Mutating a minibinder against a DNA polymerase V subunit

The target is the autoproteolytic subunit of translesion error-prone DNA polymerase V from Bacteroidota, or possibly one domain of it.

Target sequence: MEEALKRRVLDIALPFVNTSIPAGFPTPALDYQEEEIDLSRILQPNPNSSFIIKVKGDSMTDANIPDGCMAVVDRSIRPGTGDIIVAALNGEYTVKRLVKAGRSWVLHPENAFYKPIVITEDCDFQVWGVVTAVIVDMRK

Starting binder: GYLRVYLYELEKGDSKITLPVLMWFDKNGNPDKGYAHIYAYDDEKIAKKIYKKAKKMTPEEILEFFKELAKEQ

All structures here are computed, and every effect on binding comes from scoring a modelled interface, not from an experiment.

1. What does Y6->Q do in the binder's first strand? The candidate scores level with the starting design, which remains the template, the design to beat. Neither has a reliable docked position, so no contacts can be compared.

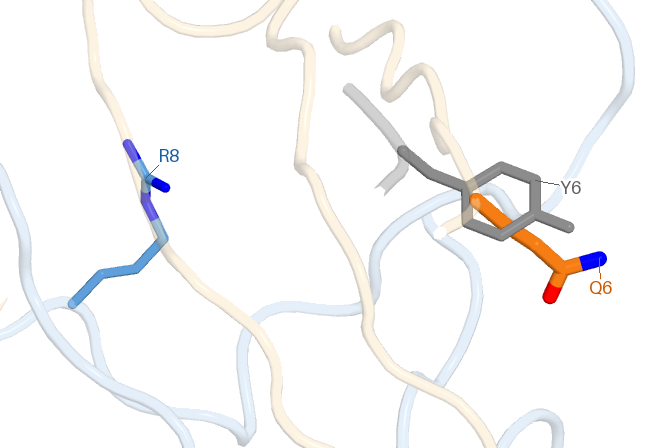
Y6->Q near target R8, with the old side chain gray, the new one orange and target residues blue. Here and below, any dashes link polar atoms that lie close in one sampled model; only those that persist from model to model count as bonds in the text.

2. How does F66->N fare in the second helix? Predicted binding is weaker. The binder's placement stays uncertain, though trading an aromatic ring for a small polar group may cost it some internal packing.

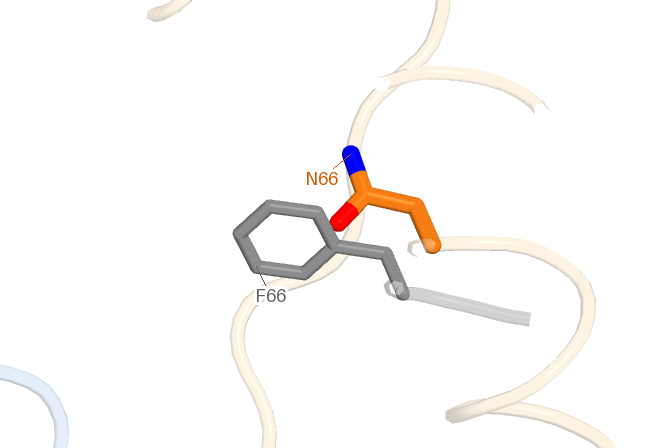
F66->N, with no target residue close enough to draw.

3. What about M23->L in the second strand? This candidate scores below the template. Both side chains are hydrophobic, and without a settled complex the difference goes unexplained.

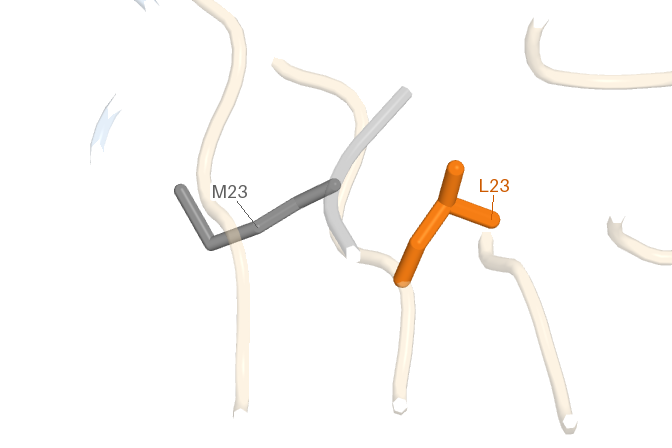
M23->L, with no target residue in range.

4. What follows from D42->M, in a binder loop? Predicted affinity falls. A negative charge gives way to a flexible hydrophobic chain, but neither version docks convincingly enough to show why that matters.

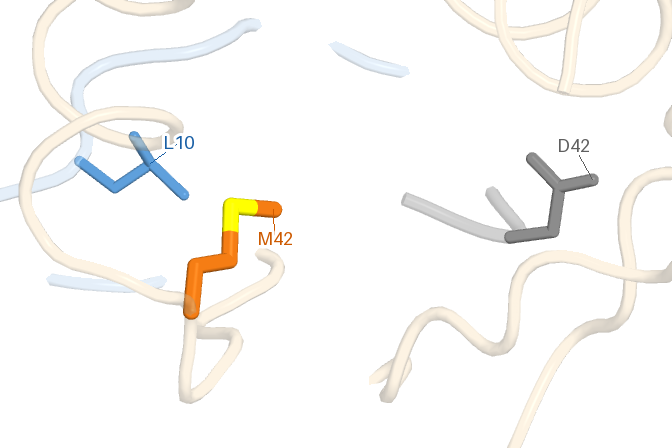
D42->M near target L10.

5. How does A36->I affect the third strand? Predicted binding weakens. Isoleucine generally suits strands, yet the model finds no dependable way to bind with either residue.

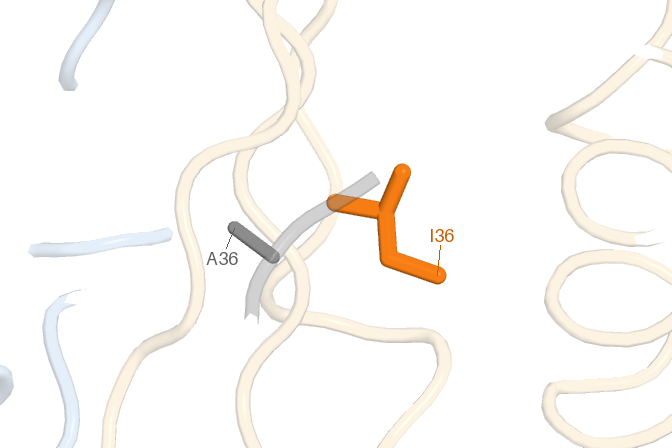
A36->I, with no target residue near enough to show.

6. And I38->N, further along that strand? It scores below the template, still the starting design. Asparagine is more polar and less suited to strands, but the docking is too uncertain to tie the loss to a contact.

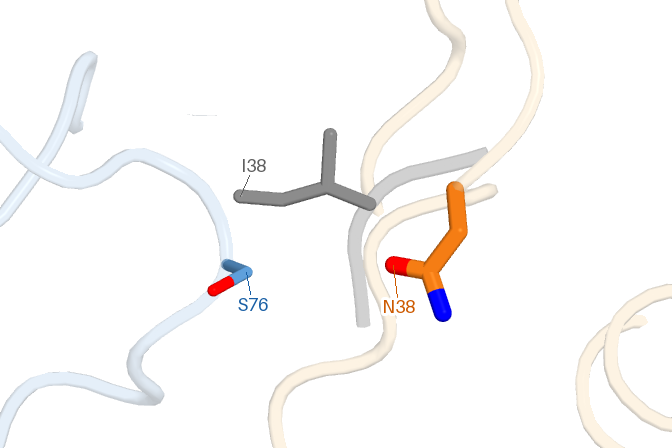
I38->N near target S76.

7. What happens with Y35->P, in the loop before the third strand? Predicted affinity rises sharply, and this candidate becomes the template. The binder now docks in a well-defined way, with P35 against target I84, V131, T132, A133 and V134. Next door, the backbones of binder A36 and I38 hydrogen-bond to the target strand from T132 to V136. Proline's compact ring may both fit this surface and hold the loop in a shape that lets the strands pair.

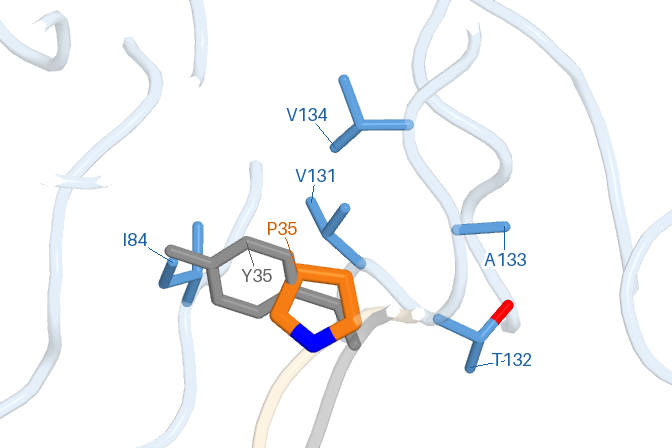
Y35->P with target I84, V131, T132, A133 and V134.

8. What does P35->I do at the same position? Predicted binding is far weaker. The packing against target I84 and V131 through V134 can no longer be traced, as the docking turns uncertain again. Since neither tyrosine nor isoleucine substitutes, proline's shape or backbone constraint probably matters more than hydrophobicity alone.

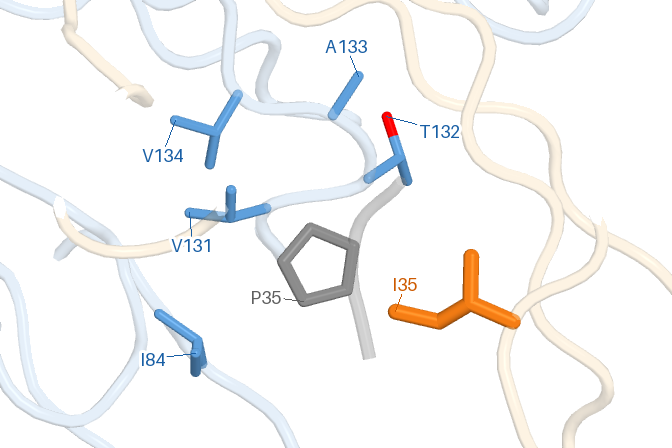
P35->I, overlaid on the template's pose, with target I84 and V131 through V134.

9. How does K67->E fare in the second helix? The candidate scores far below the template. Binder K67 forms a salt bridge with target D62, whereas the E67 version has no reliable placement. Reversing the charge likely turns that attraction into repulsion.

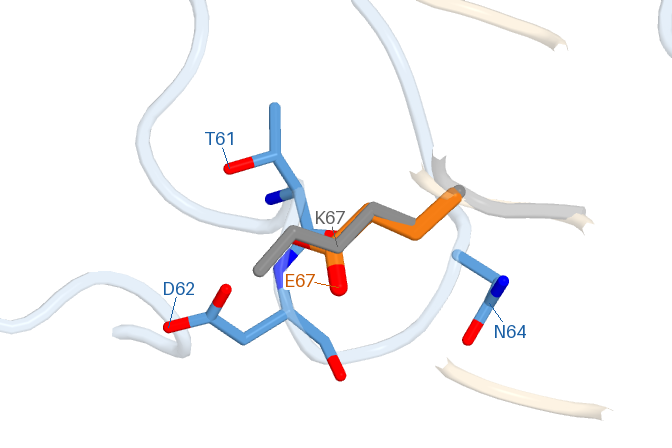
K67->E, overlaid on the template's pose, with target T61, D62 and N64.

10. What comes of E11->M in the first strand? Predicted affinity is essentially unchanged, and the template stays. The binder shifts, but neither side chain keeps a lasting contact with the target, so the added hydrophobic surface apparently goes unused.

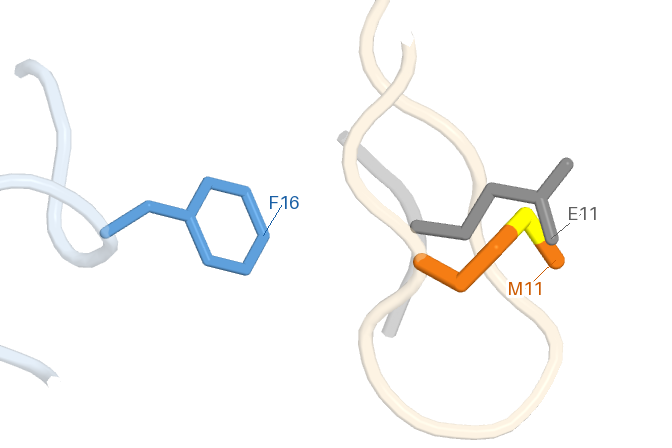
E11->M near target F16.

11. What about Y41->M, in the loop after the third strand? The candidate scores about even and is not kept. Methionine rests against target M138 as tyrosine does, while the binder moves and its K67 picks up packing with target T61. The M138 contact seems not to require an aromatic ring.

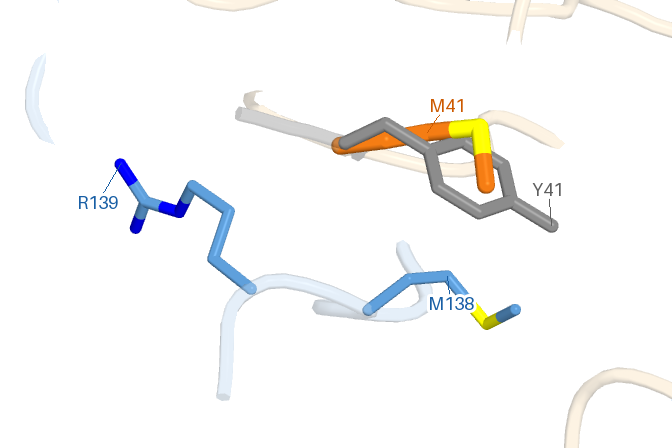
Y41->M with target M138 and R139.

12. How does K12->F play out in the first strand? Predicted binding is weaker. Neither residue engages the target consistently, and the shifted binder even gains packing between its Q73 and target K140. These contacts do not explain the loss.

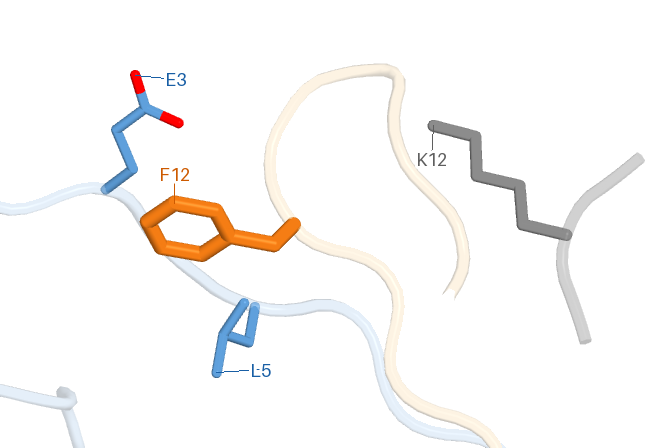
K12->F near target E3 and L5.

13. What does A36->I do now that the template carries P35? Predicted affinity rises, making this the new template. The pose adjusts, and I36 keeps alanine's backbone hydrogen bonds to target T132 and V134 while its larger side chain reaches target I42 and L43. The same mutation scored lower in candidate 5, which suggests that the extra hydrophobic bulk pays off only once the strand is in place.

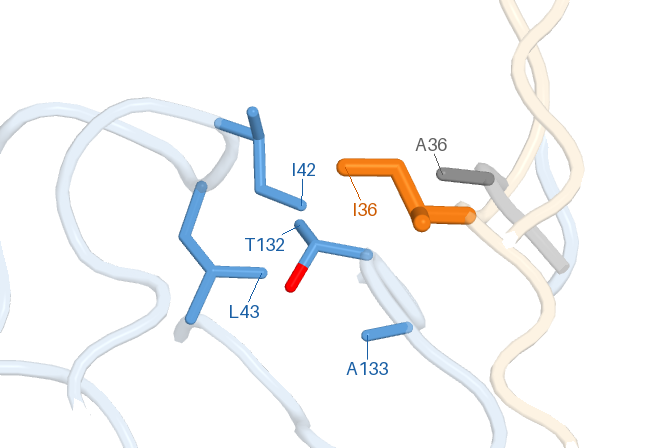
A36->I with target I42, L43, T132 and A133.

14. What is the effect of I38->E in the third strand? Predicted affinity falls steeply. Binder I38 lies against target I135 and makes backbone hydrogen bonds to V134 and V136; with glutamate, no trustworthy complex emerges. Burying a charge against this hydrophobic surface is probably costly, and the earlier loss with asparagine is also consistent with a preference for a nonpolar residue.

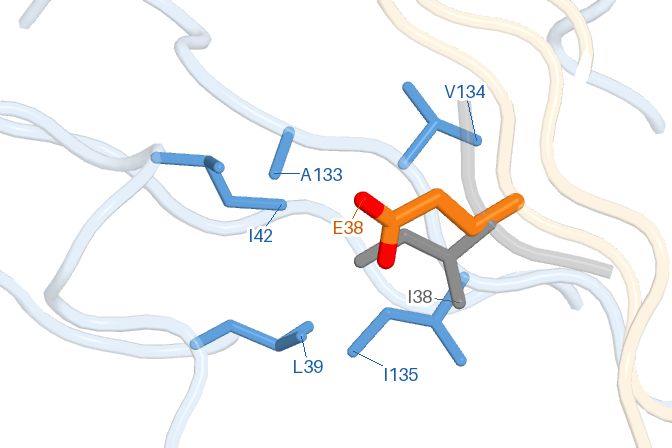
I38->E, overlaid on the template's pose, with target L39, I42, A133, V134 and I135.

15. How does Y6->Q fare alongside P35 and I36? It scores above the template and replaces it, although it made no difference in candidate 1. Y6 has no persistent target contact, and Q6 only grazes target M1. The binder also shifts, and its P35 loses packing with target V134. Such small changes do not clearly account for the gain.

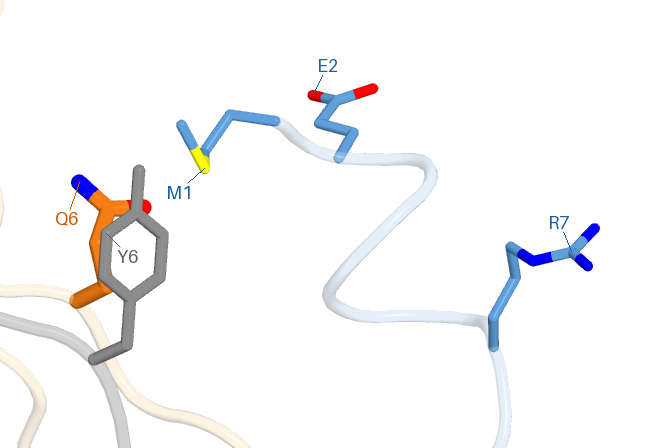
Y6->Q with target M1, E2 and R7.

16. What does K55->R change in the first helix? Predicted binding holds steady, so the template keeps its lysine. Both residues are positive, and neither stays in touch with the target. Elsewhere, binder I38 gains packing with target I42, to no evident benefit.

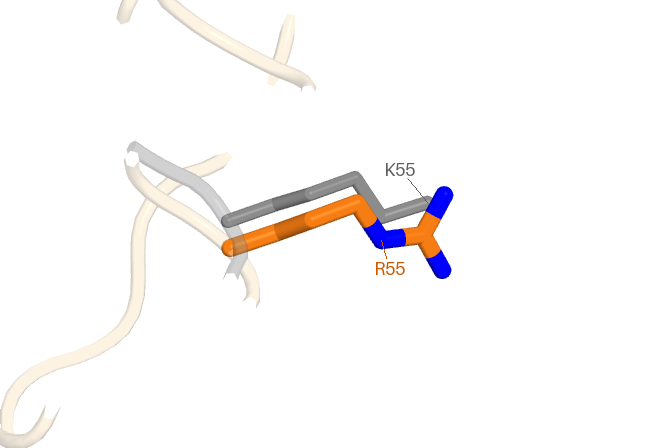
K55->R, with no target residue close enough to draw.

17. And Y51->F, in the same helix? The candidate scores far below the template. The pose moves, but neither ring has a stable target contact, so the interface offers no direct explanation. The lost hydroxyl may help support the binder's own fold.

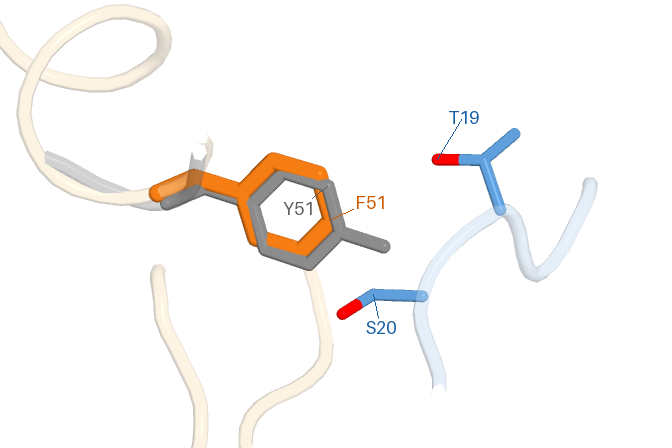
Y51->F near target T19 and S20.

18. How does L10->I fare in the first strand? Predicted affinity stays much the same, and the mutation is not carried forward. Leucine brushes target V9 and L39, while isoleucine brushes target D38 instead. Binder I36 also loses its packing with target I42, so that contact alone does not seem decisive.

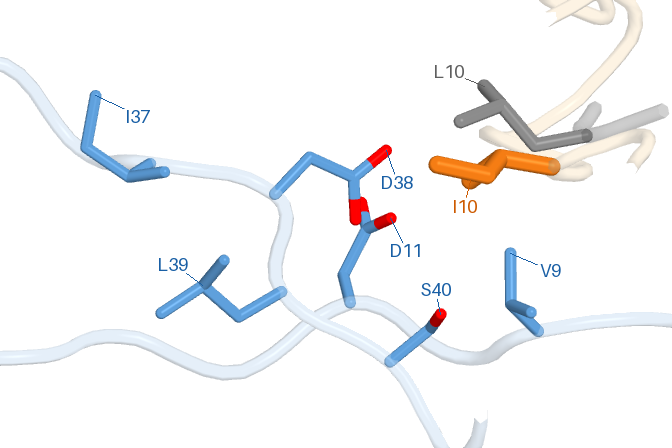
L10->I with target V9, D11, I37, D38, L39 and S40.

19. What happens with M23->R in the second strand? Predicted binding is weaker. M23 sits against target I42, which arginine only skims, and in the shifted pose binder I36 loses I42 as well. A charged side chain probably suits this hydrophobic patch poorly.

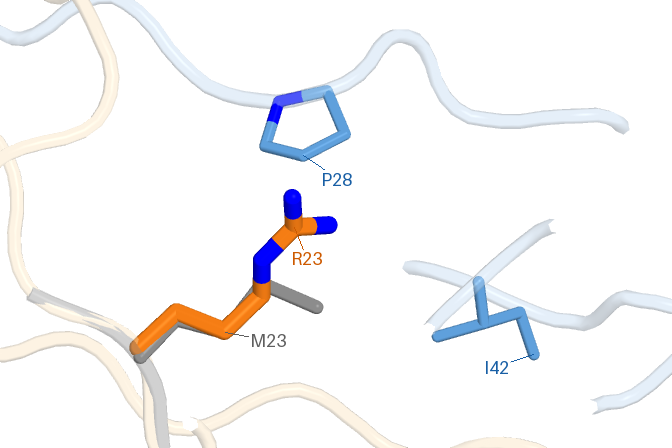
M23->R with target P28 and I42.

The best design is candidate 15, which carries Y6->Q/Y35->P/A36->I. It scores far above the starting binder, and its interface is predicted with confidence.

Final binder: GYLRVQLYELEKGDSKITLPVLMWFDKNGNPDKGPIHIYAYDDEKIAKKIYKKAKKMTPEEILEFFKELAKEQ

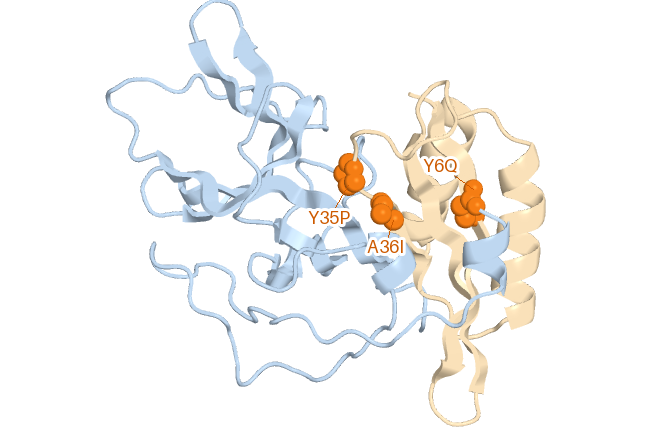
The final complex, with the target pale blue, the binder pale orange and side chains that differ from the start as orange spheres.

The predictions favor a binder that pairs its third strand with the target's, through backbone hydrogen bonds from binder positions 36, 38 and 40 to target T132, V134, V136, M138 and R139. Proline is the preferred lead-in at position 35. Hydrophobic side chains then cover the neighboring patch: binder I36 on target I42 and L43, I38 on L43 and I135, and M23 on I42. Binder Y39 and Y41 meet target M138, and methionine also served at 41 when tried.

Around this core, the models favor a positive residue at binder position 67, facing target D62. Binder K33 forms another salt bridge with target D83, and binder H37 and L63 hydrogen-bond with target N64, though these positions were never varied. Glutamine at binder position 6 and tyrosine at 51 are also favored, for reasons the contacts leave unclear.

The predictions argue against tyrosine or isoleucine at binder position 35, polar or charged residues at 38, arginine at 23 and a negative charge at 67. They also show no benefit from adding hydrophobic side chains at 11 or 12, where these find no steady partner on the target.